The target was the EH domain of C800.10c, an uncharacterized calcium-binding protein from Schizosaccharomyces pombe. The site comprised a helical surface and an adjoining loop, and the binder was a nanobody (VHH).

Target sequence: DLTSFCQLFSNVDKAHKGYVSGSEAYSFFLASKLPEDVLAQIWDLSDTNSNGKLNIGEFCISLYLIKLKLSGKELPKVLPSSMLSSVAPL

Starting nanobody sequence: EVQLLESGGGLVQPGGSLRLSCAASGFTISNALMSWVRQAPGKGPEWVSGISPYRGRTYYADSVKGRFTISRDNSKNTLYLQMNSLRAEDTAVYYCAKEKKKFVFGVFEYRGQGTLVTVSS

Folding the sequences together gives this model.
Amino acid sequence: DLTSFCQLFSNVDKAHKGYVSGSEAYSFFLASKLPEDVLAQIWDLSDTNSNGKLNIGEFCISLYLIKLKLSGKELPKVLPSSMLSSVAPL
Amino acid sequence: EVQLLESGGGLVQPGGSLRLSCAASGFTISNALMSWVRQAPGKGPEWVSGISPYRGRTYYADSVKGRFTISRDNSKNTLYLQMNSLRAEDTAVYYCAKEKKKFVFGVFEYRGQGTLVTVSS
């Protein structure tokens, strides 16, 4: 699961910068078929460094939140500490 | 019709402060990615700061971090930029902008007419 997220990150971060911008991630996020308003909320939760970019851990958070929303569940108002802990080694 | 009206610019000494306002109409600012962009004489536009829709996460260019604060008042549909510790290089026309997309900066679809900030010793 985490391995597949890392591979997806590499596919979006083609220049291997260690982060993806909103423009680089935009088409990938739209492929989920979620409304842009929902994707913006997911982005806001995922960009924990508030720098307009997602590193690999933040990208993994965004994928989890996309999956959560696609399963019909509500997004959290704040990220649970357990979620932050799970991506911290990255 | 989307309209953005900036105000609050003026002449200020280095080290001084100004607060810019941007009154928005035709859309709800809390649903948009909003930015301040500035253009100094003879230079291209430079993104300064942004605030995300919904939760209002704030973003800053390195050149202004720690000195400028973006905020909004949703009840007044108004965006603000508090500028402290102003320097001569902050001299520019400042524009309020509505970004085209909700999490992609620098591709704005609307901007105001701007308000001039002059920092002069």
């Amino acid at each position: 699961d985490l391995t597949s997220f890392c591979q997806l990150f590499s596919n979006v971060d083609k220049a291997h910068k260690g982060y993806v911008s909103g423009s680089e991630a935009y088409s990938f996020f739209l492929a989920s078929k979620l409304p842009e308003d929902v994707l913006a909320q997911i982005w806001d939760l995922s960009d924990t460094n508030s720098n307009g970019k997602l590193n690999i851990g933040e990208f993994c958070i965004s994928l989890y939140l996309i999956k959560l929303k696609l399963s019909g569940k509500e997004l959290p108002k704040v990220l649970p500490s357990s979620m932050l802990s799970s991506v911290a080694p990255l | 019709e989307v309209q953005l009206l900036e105000s609050g610019g003026g002449l200020v000494q280095p080290g001084g402060s100004l607060r810019l306002s941007c009154a928005a109409s035709g859309f709800t600012i809390s649903n948009a990615l909003m930015s301040w962009v500035r253009q100094a004489p003879g230079k291209g536009p430079e993104w300064v700061s942004g605030i995300s829709p919904y939760r209002g996460r704030t973003y800053y260019a390195d050149s202004v971090k720690g000195r400028f604060t973006i905020s909004r008042d949703n009840s007044k549909n108004t965006l603000y930029l508090q500028m402290n510790s102003l320097r001569a290089e902050d001299t520019a026309v400042y524009y309020c902008a509505k970004e085209k997309k909700k999490f992609v900066f620098g591709v704005f679809e609307y901007r105001g007419q701007g308000t001039l900030v002059t920092v002069s010793s």

Residues are numbered sequentially along each chain, without an antibody numbering scheme. The target's helices contributed Gly22, Ser23, Tyr26, Phe29, Glu36, Asp37, Leu39, Ala40, Trp43 and Asp44 to the site, and its loop contributed Asp47 through Gly52. All structures and outcomes described here came from computational prediction, and none reflects a measured affinity. Each variant was made from and compared with the template, meaning the best design up to that point, which was initially the starting nanobody.

The Y59N change in CDR2 was predicted to be neutral, and the template was kept. Binder Tyr59 had rested against Ser50, Asn51 and Gly52 of the target loop, whereas the smaller asparagine reached only Ser50. Elsewhere, target Asp44 lost its hydrogen bond with binder Ser52 but gained a salt bridge with binder Arg57, and binder Val107 replaced Val104 against target Ser23. These gains and losses may have roughly cancelled.

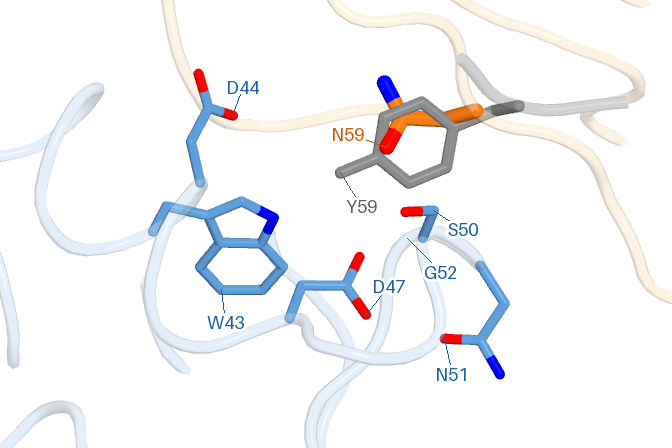
Y59N near target Ser50, Asn51 and Gly52, with the old side chain in gray, the new one in orange and target residues in blue. Dashes in these pictures mark polar contacts in a single prediction; the text goes by what most predictions agree on, which may be fewer bonds.

In CDR3, F103L was predicted to be deleterious. Binder Phe103 had occupied a hydrophobic pocket lined by target Tyr26, Phe29, Leu39, Ala40 and Trp43. The variant could not be placed reliably on the target, so its contacts were unknown. Leucine is also hydrophobic, but it is smaller and lacks a flat ring, and it probably filled this aromatic pocket less well.

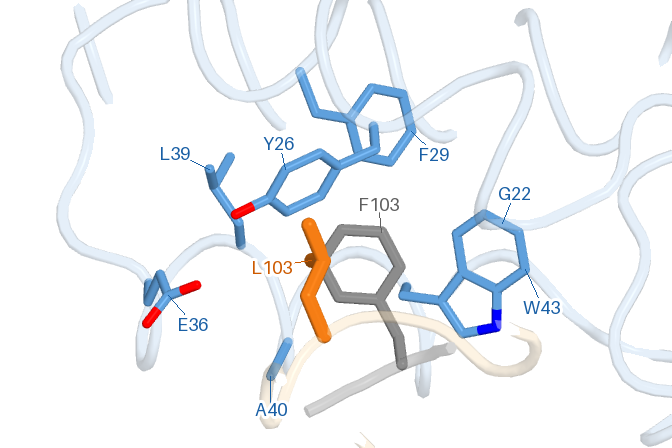
F103L among target Tyr26, Phe29, Leu39, Ala40 and Trp43.

The neighboring change V104E was predicted to be deleterious. In the template, binder Val104 lay against Gly22, Ser23 and Tyr26 on a target helix, and with glutamate no dependable model of the complex emerged. A compact nonpolar side chain suits the shallow surface over a glycine, whereas a carboxylate would presumably have had to shed water there without a compensating partner.

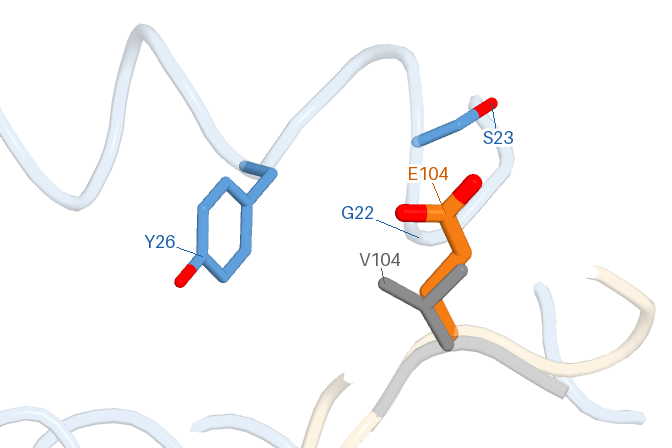
V104E beside target Gly22, Ser23 and Tyr26.

V104K, which put the opposite charge at the same position, was also predicted to be deleterious. It removed the valine that covered target Gly22, Ser23 and Tyr26 and left the binding mode uncertain. Because both charges fared poorly, the length and polarity of the side chain were a likelier cause than the sign of its charge.

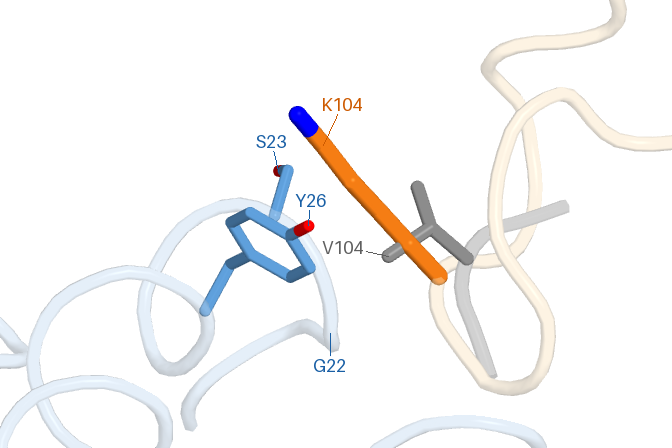
V104K beside target Gly22, Ser23 and Tyr26.

The CDR3 variant K102W was predicted to be deleterious. Binder Lys102 had packed against target Glu36 and Asp37, forming a salt bridge with Asp37 and a hydrogen bond from its own backbone to Glu36. No trustworthy arrangement was obtained with tryptophan, whose bulky, uncharged ring could not supply the salt bridge and was probably a poor match for this acidic edge of the site.

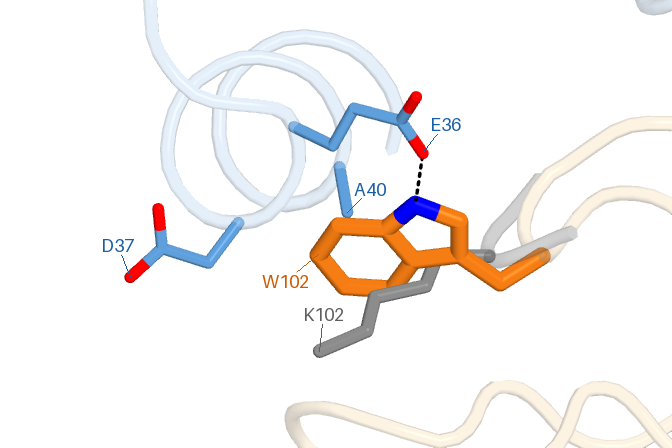
K102W near target Glu36, Asp37 and Ala40.

With K102Y, the effect was again predicted to be deleterious, and the nanobody's position was unresolved. Tyrosine is smaller than tryptophan and offers a hydroxyl for hydrogen bonding, but it likewise lacks the charge that had paired lysine with target Asp37. The two results suggested that aromatic surface was no substitute for a flexible, positive side chain here.

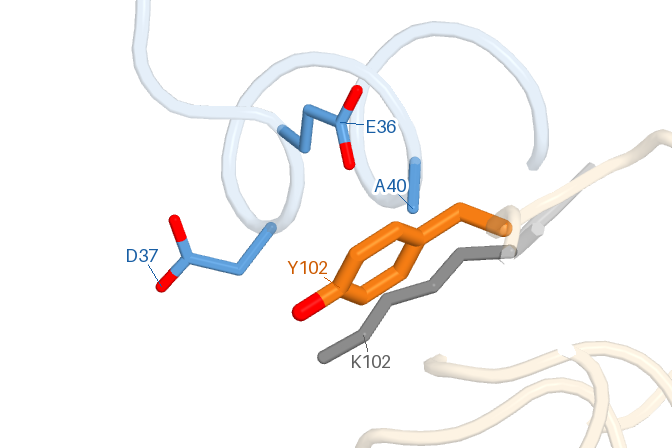
K102Y near target Glu36, Asp37 and Ala40.

The F103S change was predicted to be deleterious. It removed the ring that had sat among target Tyr26, Phe29, Leu39, Ala40 and Trp43, and the resulting complex was too uncertain to interpret. A small, polar serine would be expected to leave most of the pocket empty, consistent with the need for a large nonpolar group inferred from leucine.

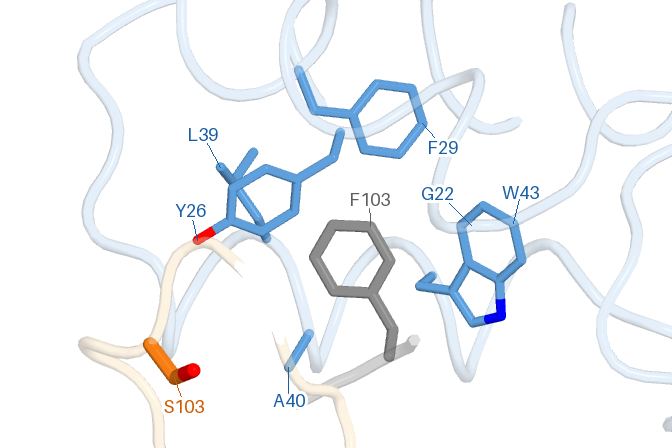
F103S laid onto the template's pose, with target Tyr26, Phe29, Leu39, Ala40 and Trp43.

Back in CDR2, Y59D was predicted to be deleterious. The tyrosine's contacts with target Ser50, Asn51 and Gly52 gave way to a poorly defined complex. Asparagine, which is nearly the same size as aspartate, had been tolerated, so loss of the ring alone was an unlikely explanation. More plausibly, the new negative charge was repelled by nearby target Asp44 and Asp47.

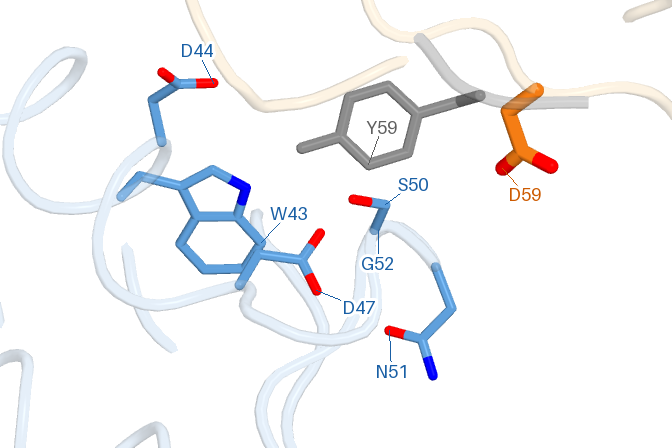
Y59D with target Trp43, Asp44, Asp47 and Ser50.

Variant Y59T was predicted to be neutral and was not carried forward. Like asparagine, threonine retained only Ser50 among the tyrosine's three partners on the target loop. Binder Tyr54 gained contact with target Ala40 and binder Asp62 formed a salt bridge with target Lys53, while binder Lys102 stopped packing against target Glu36. Position 59 thus appeared to accept smaller polar residues if they were uncharged.

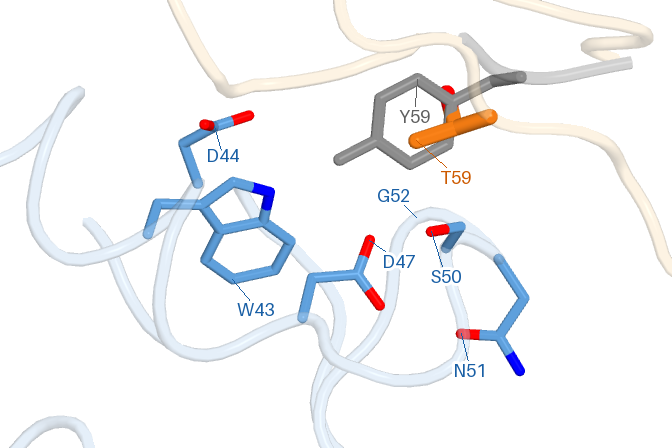
Y59T near target Ser50, Asn51 and Gly52.

S52D, also in CDR2, was predicted to be deleterious. Binder Ser52 had formed a hydrogen bond with target Asp44, and the aspartate variant yielded no reliable binding geometry. A serine hydroxyl can donate a hydrogen bond to a carboxylate, which an ionized aspartate cannot do. The change therefore probably turned an attraction into a repulsion between like charges.

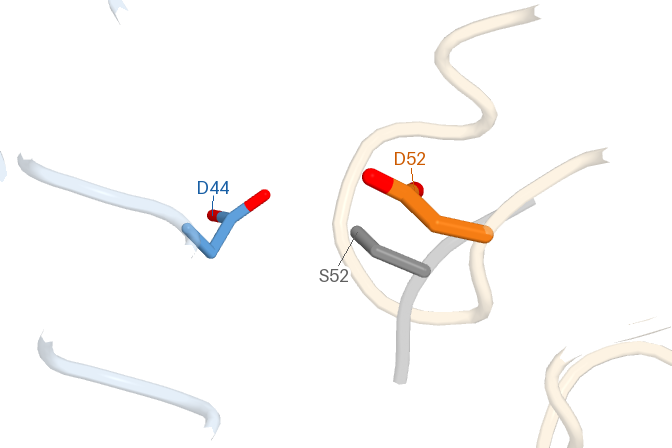
S52D next to target Asp44.

The CDR3 change V107E was predicted to be strongly beneficial, and this variant became the template. Binder Val107 had made no consistent contact with the target, and Glu107 only grazed target Ser23. So marginal a contact did not explain the size of the gain. An effect on the conformation or charge balance of the lysine-rich CDR3 was possible but remained conjecture.

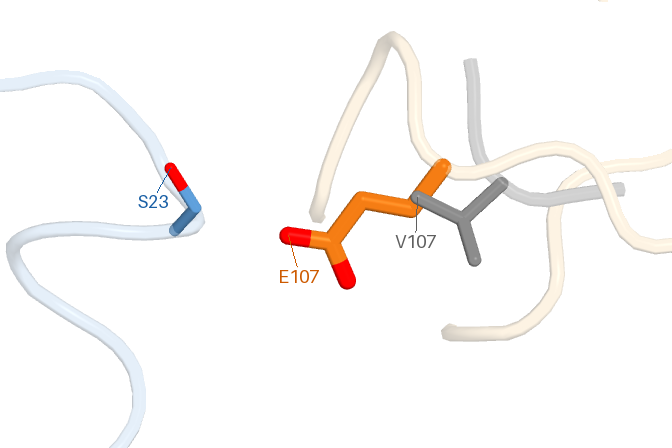
V107E near target Ser23.

On the template carrying Glu107, K102R was predicted to be deleterious. Arginine reproduced the lysine's interactions, including the backbone hydrogen bond and packing with target Glu36 and the salt bridge with target Asp37, so the contacts offered no reason for the decline. Taken with the aromatic variants, the result suggested a preference for lysine itself that positive charge alone did not satisfy.

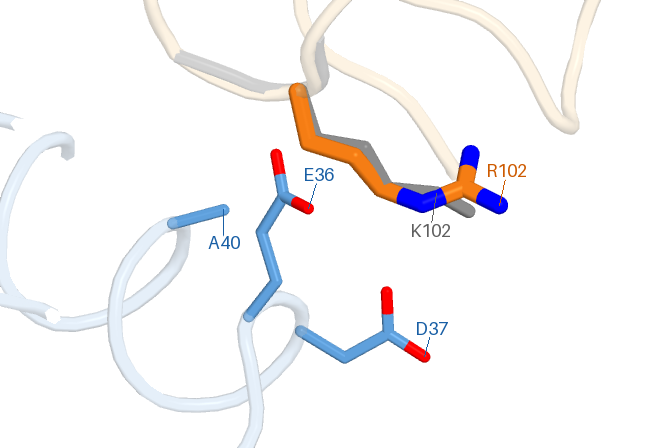
K102R near target Glu36, Asp37 and Ala40.

V104Q was predicted to be strongly deleterious. Valine had still packed against target Gly22, Ser23 and Tyr26 in this template, whereas the glutamine variant had no well-supported placement. Since glutamine is uncharged, charge could not be the whole problem at binder position 104. Glutamate, lysine and glutamine are all long and polar, and probably none could match the close nonpolar fit of valine.

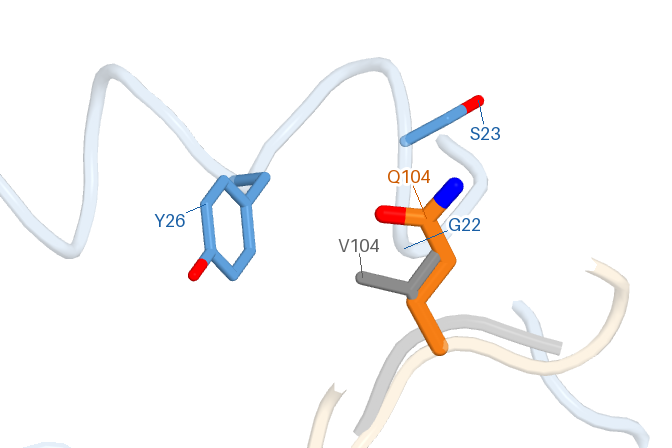
V104Q beside target Gly22, Ser23 and Tyr26.

The R55T change in CDR2 was predicted to be beneficial and joined V107E in the template. Binder Arg55 had only brushed target Gln41, Leu45 and Lys77, while the shorter threonine formed a hydrogen bond with target Asp44. In CDR3, binder Phe105 also gained packing against target Trp43, and binder Glu107 gained a hydrogen bond to target Ser23. The benefit may have come from trading a loosely engaged side chain for a defined polar contact, together with better seating of CDR3.

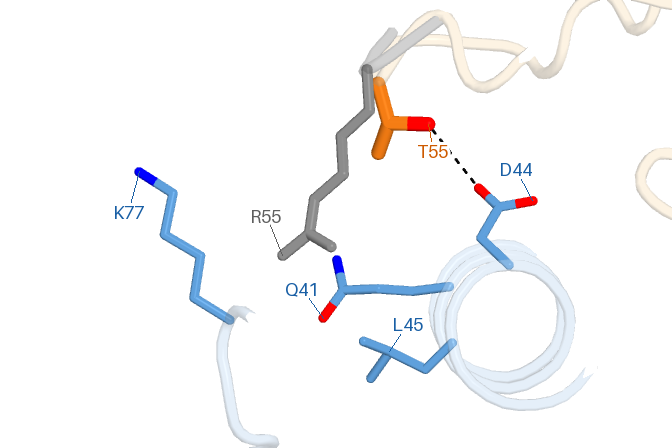
R55T with target Gln41, Asp44, Leu45 and Lys77.

In that background, the CDR3 change K101G was predicted to be strongly deleterious. Binder Lys101 had lain against target Tyr26, whereas glycine made only a glancing contact with target Glu36. Packing was also lost between binder Tyr59 and target Asp44, and between binder Phe105 and target Trp43. The methylene groups of lysine can cover an aromatic ring, and removing them while making the backbone more flexible may have loosened the loop that carried Phe103.

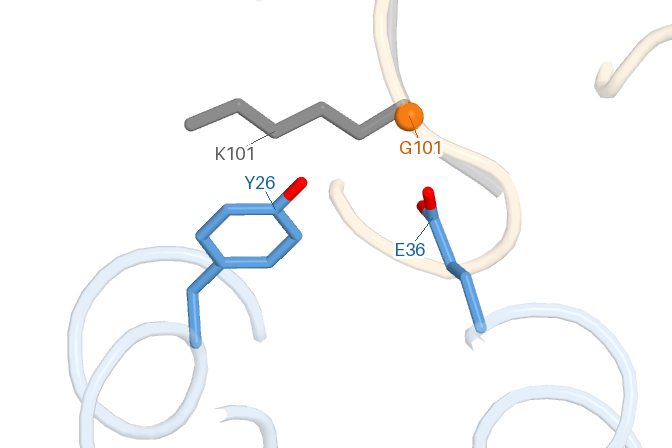
K101G near target Tyr26 and Glu36.

The conservative CDR2 change R57K was predicted to be beneficial and was added to the template. Binder Arg57 had packed against target Asp44 and formed a hydrogen bond to its backbone. Lysine kept both interactions and added a hydrogen bond to the backbone of target Asp47 and packing against target Ser50, although binder Tyr59 no longer packed against Asp44. The compact ammonium group may have fitted better than a broad guanidinium among the carbonyls where the target helix met the loop.

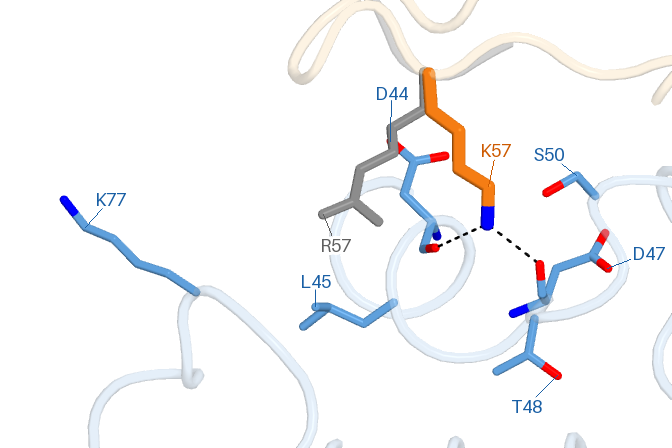
R57K with target Asp44, Asp47, Thr48 and Ser50.

Variant V104S was predicted to be deleterious and was not retained. Serine stayed against target Gly22 and formed a hydrogen bond to the backbone of target Ser23, but lacked the valine's packing against Ser23 and Tyr26. Binder Phe105 lost its contact with target Trp43 and binder Glu107 its hydrogen bond to Ser23, while binder Tyr59 regained packing against target Asp44. Even with a short side chain, a new hydrogen bond apparently did not repay the loss of nonpolar contact.

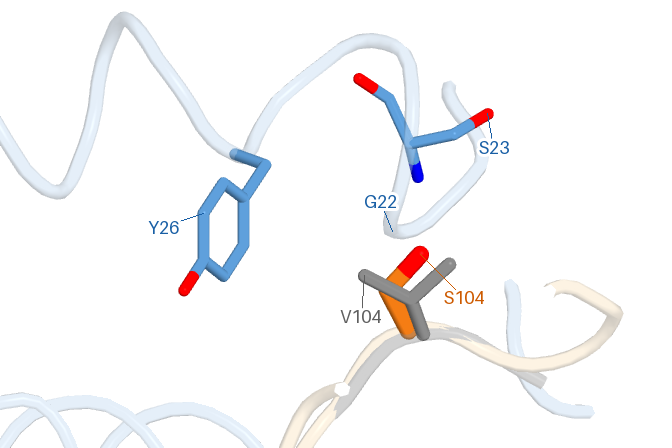
V104S beside target Gly22, Ser23 and Tyr26.

The best design overall combined R55T, R57K and V107E. It was predicted to be far better than the starting nanobody, and its interface was modelled with confidence.

Final nanobody sequence: EVQLLESGGGLVQPGGSLRLSCAASGFTISNALMSWVRQAPGKGPEWVSGISPYTGKTYYADSVKGRFTISRDNSKNTLYLQMNSLRAEDTAVYYCAKEKKKFVFGEFEYRGQGTLVTVSS

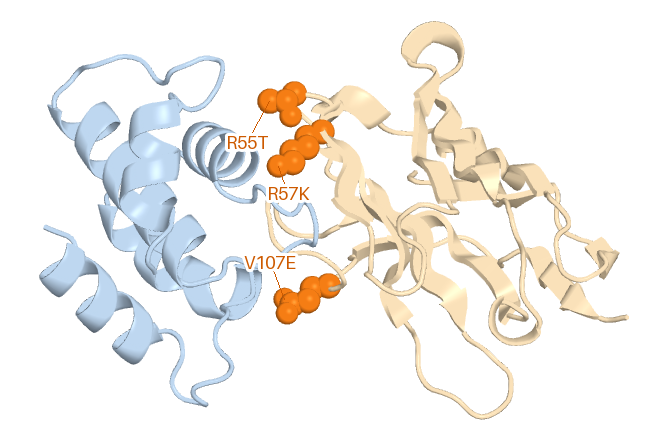
The final complex, with the target in pale blue, the binder in pale orange and the side chains that differ from the start as orange spheres.

Taken together, the predictions favored a binder that met the target's hydrophobic patch with a closely fitting CDR3. Binder Phe103 supplied a large aromatic ring for the pocket formed by target Tyr26, Phe29, Leu39, Ala40 and Trp43, and binder Val104 supplied a compact nonpolar group over target Gly22, Ser23 and Tyr26. Lysine was preferred at binder position 101, against target Tyr26, and at position 102, beside target Glu36 and Asp37. Glutamate was strongly favored over valine at position 107, although its hydrogen bond to target Ser23 appeared only after a later change. Binder Phe105 added packing against target Trp43 and Gly52 but was never varied.

Around target Asp44 and the adjoining loop, the predictions favored hydrogen-bond donors in CDR2: small hydroxyl residues at binder positions 52 and 55, and a lysine at position 57 that reached the target backbone. Binder Tyr59 also formed a hydrogen bond with Asp44 in the final model, though asparagine and threonine had been tolerated there in the starting design. Two unvaried framework residues, Tyr60 and Lys65, formed hydrogen bonds to the backbone of target Ser50 and Asn49, respectively. The predictions disfavored aspartate at binder positions 52 and 59, glycine at 101, aromatic residues or arginine at 102, smaller side chains at 103, and polar or charged ones at 104.